The calponin-homology domain of Cortexillin-1, from Dictyostelium discoideum, poses a problem of mixed chemistry. The site offers exposed leucines, a valine and a phenylalanine, interspersed with serines and bordered by charges of both signs. A binder has to cover the greasy surface while accommodating polar groups that would otherwise be satisfied by water.

Target sequence: KSSEEGLLLWCKNTTTGYDGVNITSFTKSFRDGLAFLALSHKFEPESFKFQEFEAMDPIARLNAAFDFAEKGLGVPKLLEAEEVMRGTTDERSLVLYTSLFFHAYR

Starting design, an 80-residue minibinder: MTPEERHAELVTFVMIKNLHLKLPEEGLARYKEEGKTSKRTLRRFRALSAYFKVARPEALAQIAEAEAEIAELEKLIAAQ

Computed backbone of the complex, before any changes:
Amino acid sequence: KSSEEGLLLWCKNTTTGYDGVNITSFTKSFRDGLAFLALSHKFEPESFKFQEFEAMDPIARLNAAFDFAEKGLGVPKLLEAEEVMRGTTDERSLVLYTSLFFHAYR
Amino acid sequence: MTPEERHAELVTFVMIKNLHLKLPEEGLARYKEEGKTSKRTLRRFRALSAYFKVARPEALAQIAEAEAEIAELEKLIAAQ
Repeated sequence: KSSEEGLLLWCKNTTTGYDGVNITSFTKSFRDGLAFLALSHKFEPESFKFQEFEAMDPIARLNAAFDFAEKGLGVPKLLEAEEVMRGTTDERSLVLYTSLFFHAYR
Repeated sequence: MTPEERHAELVTFVMIKNLHLKLPEEGLARYKEEGKTSKRTLRRFRALSAYFKVARPEALAQIAEAEAEIAELEKLIAAQ
């Protein structure tokens, strides 16, 4: 298994139980914003209510997730919500950005 | 935690640490080979990569330590 596959599996396992979240690819599964919100919420579940963001559009979800990750986990806001939603963000950057959540957990 | 659960945790840890060590350098090399990567993408990728380069000697030590524990866990699991 490649290291990218290992990170993807970790993301899937970490977000088990979050409605609407099923992480199976870097290029597809993060576009609607729920996956990044789930990762941020799993680490700091008292910082916000996940269900509050389920009704929001993908851009609002992505911007919120980036803000929560920056404020709560120190993850830099280096991705653009519109690019992520459209699927035009380079995959290597998605992989590295996502791996910062693993780094923040340990 | 069971030995099997600890084993899986350490295998994942090693995979992700190897990703952190390899992707920054390999990714930049690939972008140079491709020749059409935007300045914005390169800047973003470099900024993300900076979070990992400072810790290389530490990451190598952590990997070595984890691999040693993985090897011992594999012996324990096989003895069951």

All the structures and binding effects described here come from computation, and none has been measured.

The starting binder lays two helices on the site. From helix 1, I16 and L19 meet target L7, while L23 rests on target R92, V95 and L96. From helix 2, F45, L48, Y51 and F52 cover the region around target L78, L96 and L100. Each trial changes the reference, meaning the best design so far, which is initially the starting one.

## Trial 1: Y31R+F45T+S49M

Y31R+F45T+S49M is computed to be strongly unfavorable. In the reference, binder Y31 hydrogen-bonds to target D90 and leans on target R92, F45 covers target R92 and L96, and S49 only grazes that leucine. The variant cannot be placed reliably, so its contacts are unknown. Putting a positive charge beside target R92 and removing an aromatic ring from target L96 are both plausible costs, but they cannot be separated here.

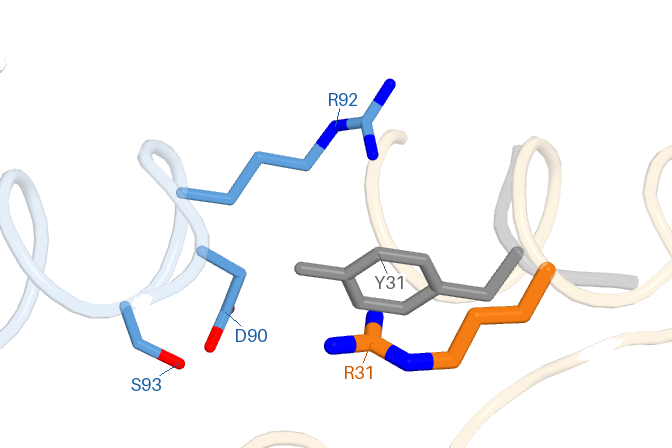
Y31R, laid onto the earlier design's pose, with the old side chain gray, the new one orange, and target D90, R92 and S93 blue. Here and below, any dashes link polar atoms that lie close in one sampled model; the discussion ignores those that don't recur across predictions.

## Trial 2: T41S

With T41S, computed binding goes down sharply. This helix 2 residue loses just a methyl group, and serine touches target D90 as threonine does. Elsewhere, binder T12 leaves target W10 and binder K17 gains a hydrogen bond to target H103. These modest shifts do not explain so large a loss.

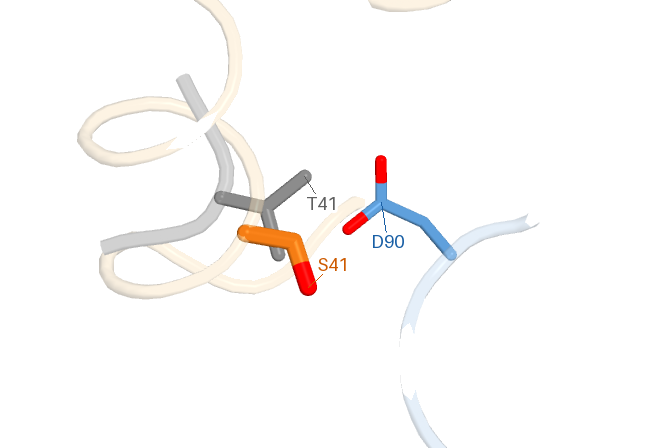
T41S beside target D90.

## Trial 3: E34R+R44M+L48F

The E34R+R44M+L48F variant is expected to be a much weaker binder. In the reference, binder E34 pairs with target R92, R44 forms salt bridges with target E83 and D90, and L48 nestles among target L78, S93, L96 and Y97. No trustworthy arrangement emerges for the variant. It reverses one paired charge, deletes another and enlarges a closely surrounded side chain, and any of these could contribute.

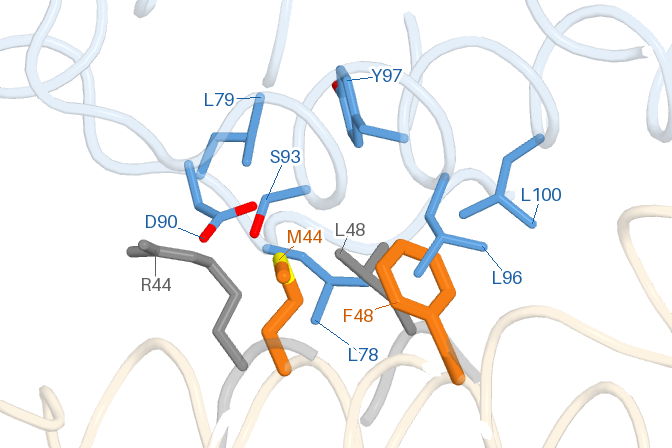
L48F and R44M with target L78, L79, D90, S93, L96, Y97 and L100.

## Trial 4: L23F

L23F lowers computed binding by a wide margin. The helix 1 leucine spans target R92, V95 and L96, whereas phenylalanine keeps only L96. Nearby, binder M15 loses its backbone hydrogen bond to target S3, and binder L19 also leaves that serine. Although binder R44 gains hydrogen bonds, the pattern suggests that helix 1 seats less well with this ring in this design.

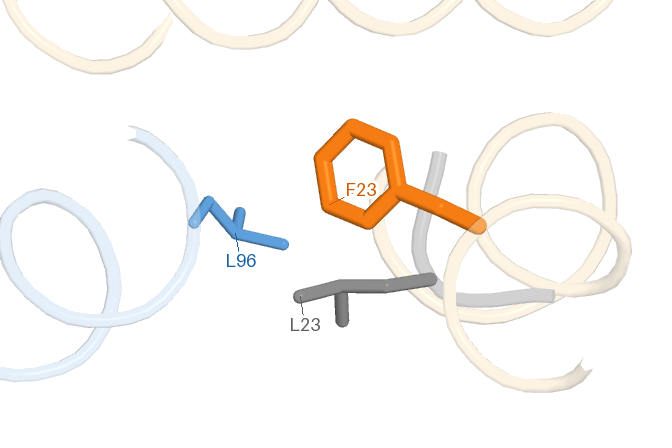
L23F and target L96, with the old binder laid onto the new pose.

## Trial 5: E4P+E9M+H20F

With E4P+E9M+H20F, computed binding goes up sharply. All three lie in helix 1, but binder positions 4 and 9 make no lasting target contact before or after. H20 touches and hydrogen-bonds to target S99, while F20 lies across target S99, L100 and H103. The binder also shifts, bringing its K17 against target F102 and into a hydrogen bond with target H103, while its T12 leaves target W10.

Trading a polar contact for broader nonpolar cover is an attractive explanation, although H20F is never tested alone. All three changes are carried forward in the new reference.

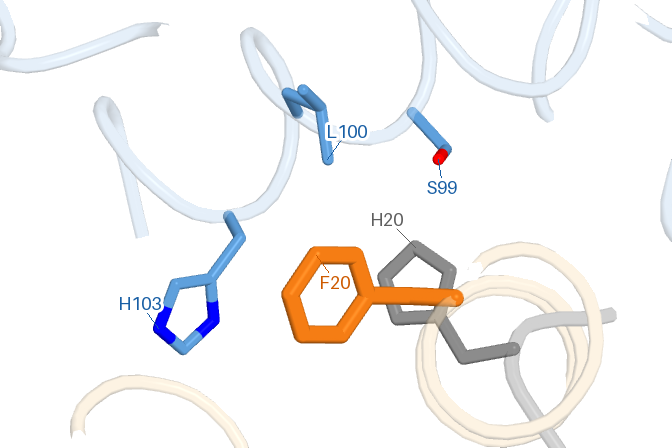
H20F with target S99, L100 and H103.

## Trial 6: A55Q

A55Q leaves computed binding essentially unchanged. Alanine in helix 2 scarcely reaches target H103, whereas glutamine rests on it and forms a hydrogen bond. Binder E58, however, loses its own hydrogen bond to that histidine. One partner appears simply to replace another, and the reference keeps alanine.

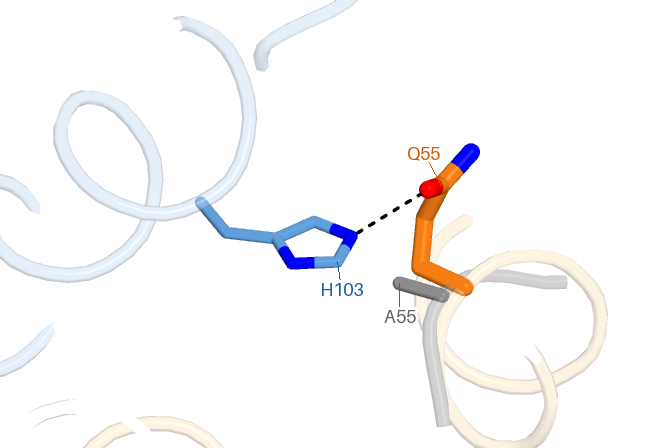
A55Q beside target H103.

## Trial 7: Y51M

Y51M is computed to be highly unfavorable. The helix 2 tyrosine covers target G74, P76 and L100, while methionine merely brushes L100. Binder F20 also loses touch with target S99, and binder E58 loses its hydrogen bond to target H103. A flexible chain probably cannot fill the space between the target's loop and helix as a broad, rigid ring does.

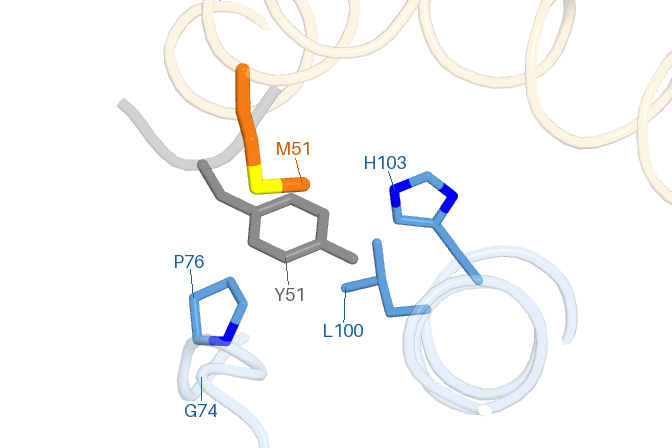
Y51M with target G74, P76, L100 and H103.

## Trial 8: M15W+I16V+F20V

For M15W+I16V+F20V, computed binding falls steeply. In the reference, binder M15 lies on target S2 and S3, I16 on target G6, L7 and F102, and F20 on target S99, L100 and H103. The variant's position on the target is uncertain. The valines offer less nonpolar surface and suit a helix poorly, and tryptophan adds considerable bulk, so the loss cannot be assigned to one change.

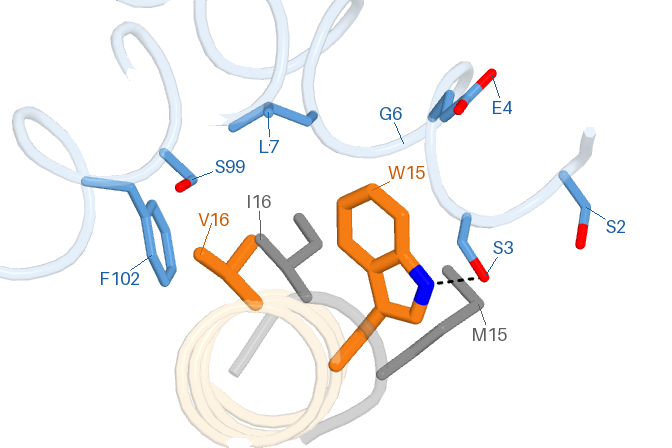
M15W and I16V with target S2, S3, E4, G6, L7, S99 and F102.

## Trial 9: L23H

L23H is expected to give a far weaker binder. Histidine keeps the leucine's contacts with target V95 and L96 and adds target R92, so contacts alone do not account for the result. One possibility is that its ring nitrogens give up water beside these nonpolar residues without finding a hydrogen-bond partner.

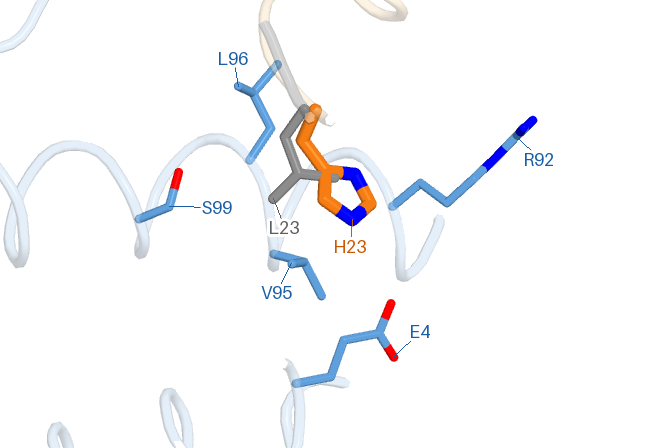
L23H with target E4, R92, V95, L96 and S99.

## Trial 10: Y51F

Y51F is computed to be about neutral, and tyrosine stays in the reference. Phenylalanine covers the same target residues, G74, P76 and L100. Set beside the methionine result, this suggests that the aromatic ring does the work at binder position 51 and the hydroxyl is dispensable.

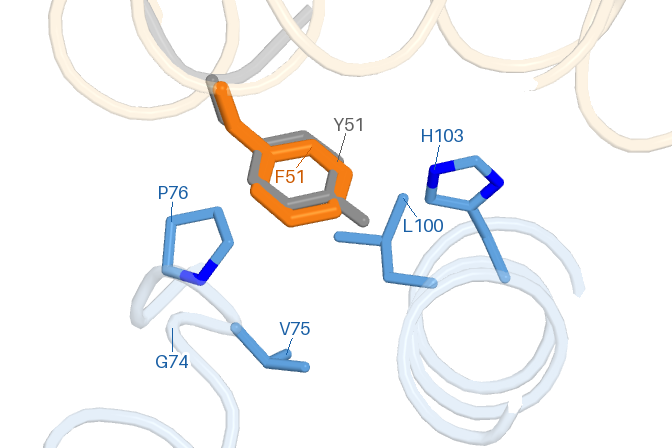
Y51F with target G74, V75, P76, L100 and H103.

## Trial 11: I16Y+L48S+A55P

I16Y+L48S+A55P sends computed binding far down. In the reference, binder I16 fits against target G6, L7 and F102, L48 touches target L78, and A55 skims target H103. There is no dependable model of the variant complex. Tyrosine may crowd its site, serine gives up nonpolar surface, and proline may distort helix 2, but their shares are unknown.

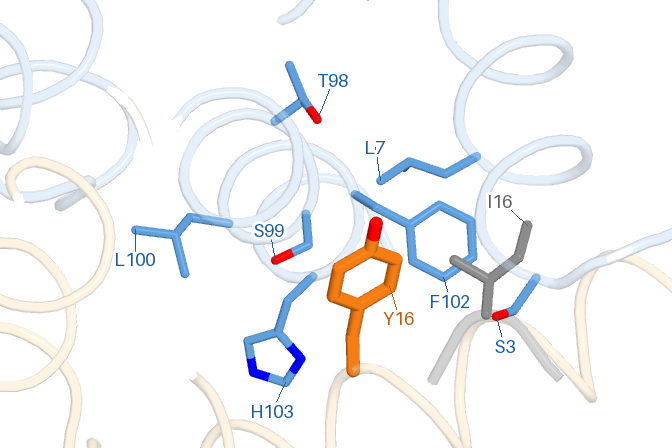
I16Y, laid onto the earlier design's pose, with target S3, L7, T98, S99, L100, F102 and H103.

## Trial 12: P24I

P24I is computed to be favorable. Proline in helix 1 touches target L96, and isoleucine extends that contact to target L100, covering more of the exposed leucine surface. It also restores a backbone NH, which may steady the helix. Binder K22 now lies near the like charge of target R92, evidently at a tolerable cost. This variant becomes the reference.

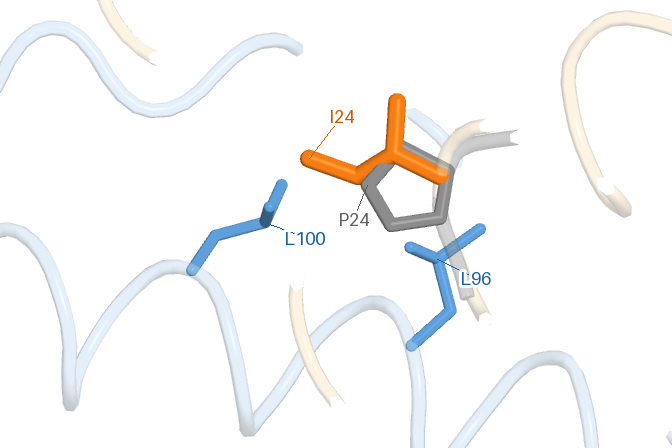
P24I with target L96 and L100.

## Trial 13: R30S

With R30S, computed binding holds roughly level. The helix 1 arginine hydrogen-bonds to target S93, and the much shorter serine makes no persistent contact. That bond seems to be worth little, perhaps because water serves both partners nearly as well. The reference retains R30.

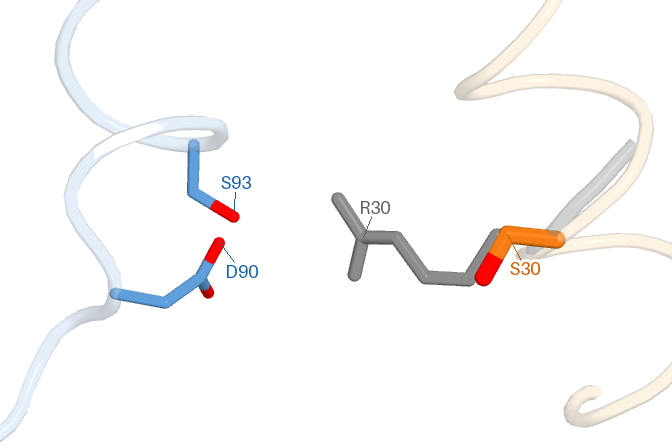
R30S with target D90 and S93.

## Trial 14: K17R+A47E+A59L

K17R+A47E+A59L is computed to be very unfavorable. Binder K17 lies on target F102 and hydrogen-bonds to target H103, whereas R17 loses both contacts and approaches target R106. Binder A47 lightly touches target P76, while E47 sits near target E70. Binder L59 makes fuller contact with target H103 than alanine does, but binder F13 comes away from target F102 and R106. Repulsion at the new like-charge pairs and lost cover of target F102 are likely contributors, though no change is isolated.

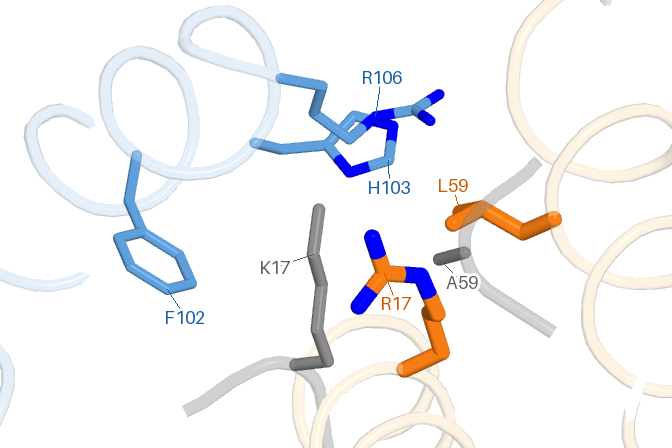
K17R and A59L with target F102, H103 and R106.

## Trial 15: L23Y

The L23Y variant is expected to bind about as well as the reference, which keeps leucine. Tyrosine preserves the contacts with target R92, V95 and L96 and reaches target E4 with a hydrogen bond, while binder E26 loses its salt bridge to target R92.

A ring can therefore fit here. Tyrosine may fare better than phenylalanine or histidine because it both keeps the packing and finds a polar partner, although each is tested on a different reference.

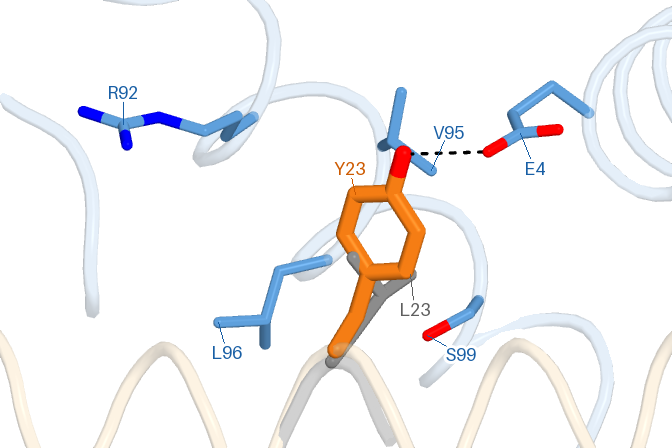
L23Y with target E4, R92, V95, L96 and S99.

## Trial 16: E26D+R40E+A55T

E26D+R40E+A55T makes little difference to computed binding and is not kept. Shortening binder E26 removes its salt bridge with target R92, and R40E turns a salt bridge with target E80 into a like-charge pair. Meanwhile, binder T55 sits more fully on target H103 than alanine does, and binder K22 no longer crowds target R92. Either these salt bridges contribute little, or the gains offset their loss.

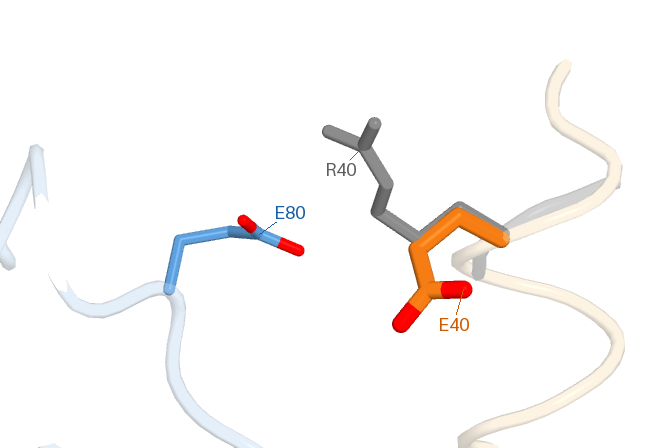
R40E beside target E80.

## The final design

The best design overall is the trial 12 variant, carrying E4P+E9M+H20F+P24I. It is expected to be a much stronger binder than the starting design, and its interface is predicted with confidence.

Final sequence: MTPPERHAMLVTFVMIKNLFLKLIEEGLARYKEEGKTSKRTLRRFRALSAYFKVARPEALAQIAEAEAEIAELEKLIAAQ

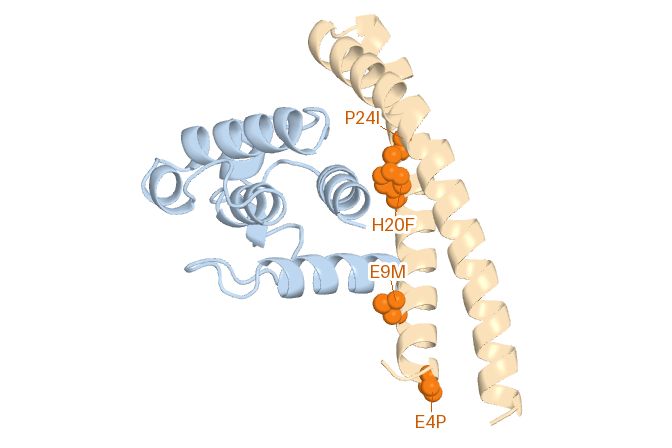
The whole final complex, with the target pale blue, the binder pale orange, and the side chains changed by E4P+E9M+H20F+P24I as orange spheres.

## What this target wants

The predictions favor continuous nonpolar cover along the target helix bearing V95, L96, L100 and F102. Binder helix 1 supplies it through F13, I16, F20, L23 and I24. The benefit of isoleucine over proline at 24 is shown by a single change, while that of phenylalanine at 20 is inferred from a combined one. Position 23 accepts leucine or tyrosine, with phenylalanine and histidine disfavored where tried. On helix 2, position 51 calls for an aromatic ring against target P76 and L100, and L48 covers target L78.

Around this core, the predictions favor keeping binder K17 by target F102 and H103, and threonine over serine at binder position 41, for reasons that remain unclear. Binder positions 30 and 55 are more forgiving. The combinations that fare worst shrink or crowd the core side chains, or bring like charges together while giving up packing, and the predictions favor avoiding such changes.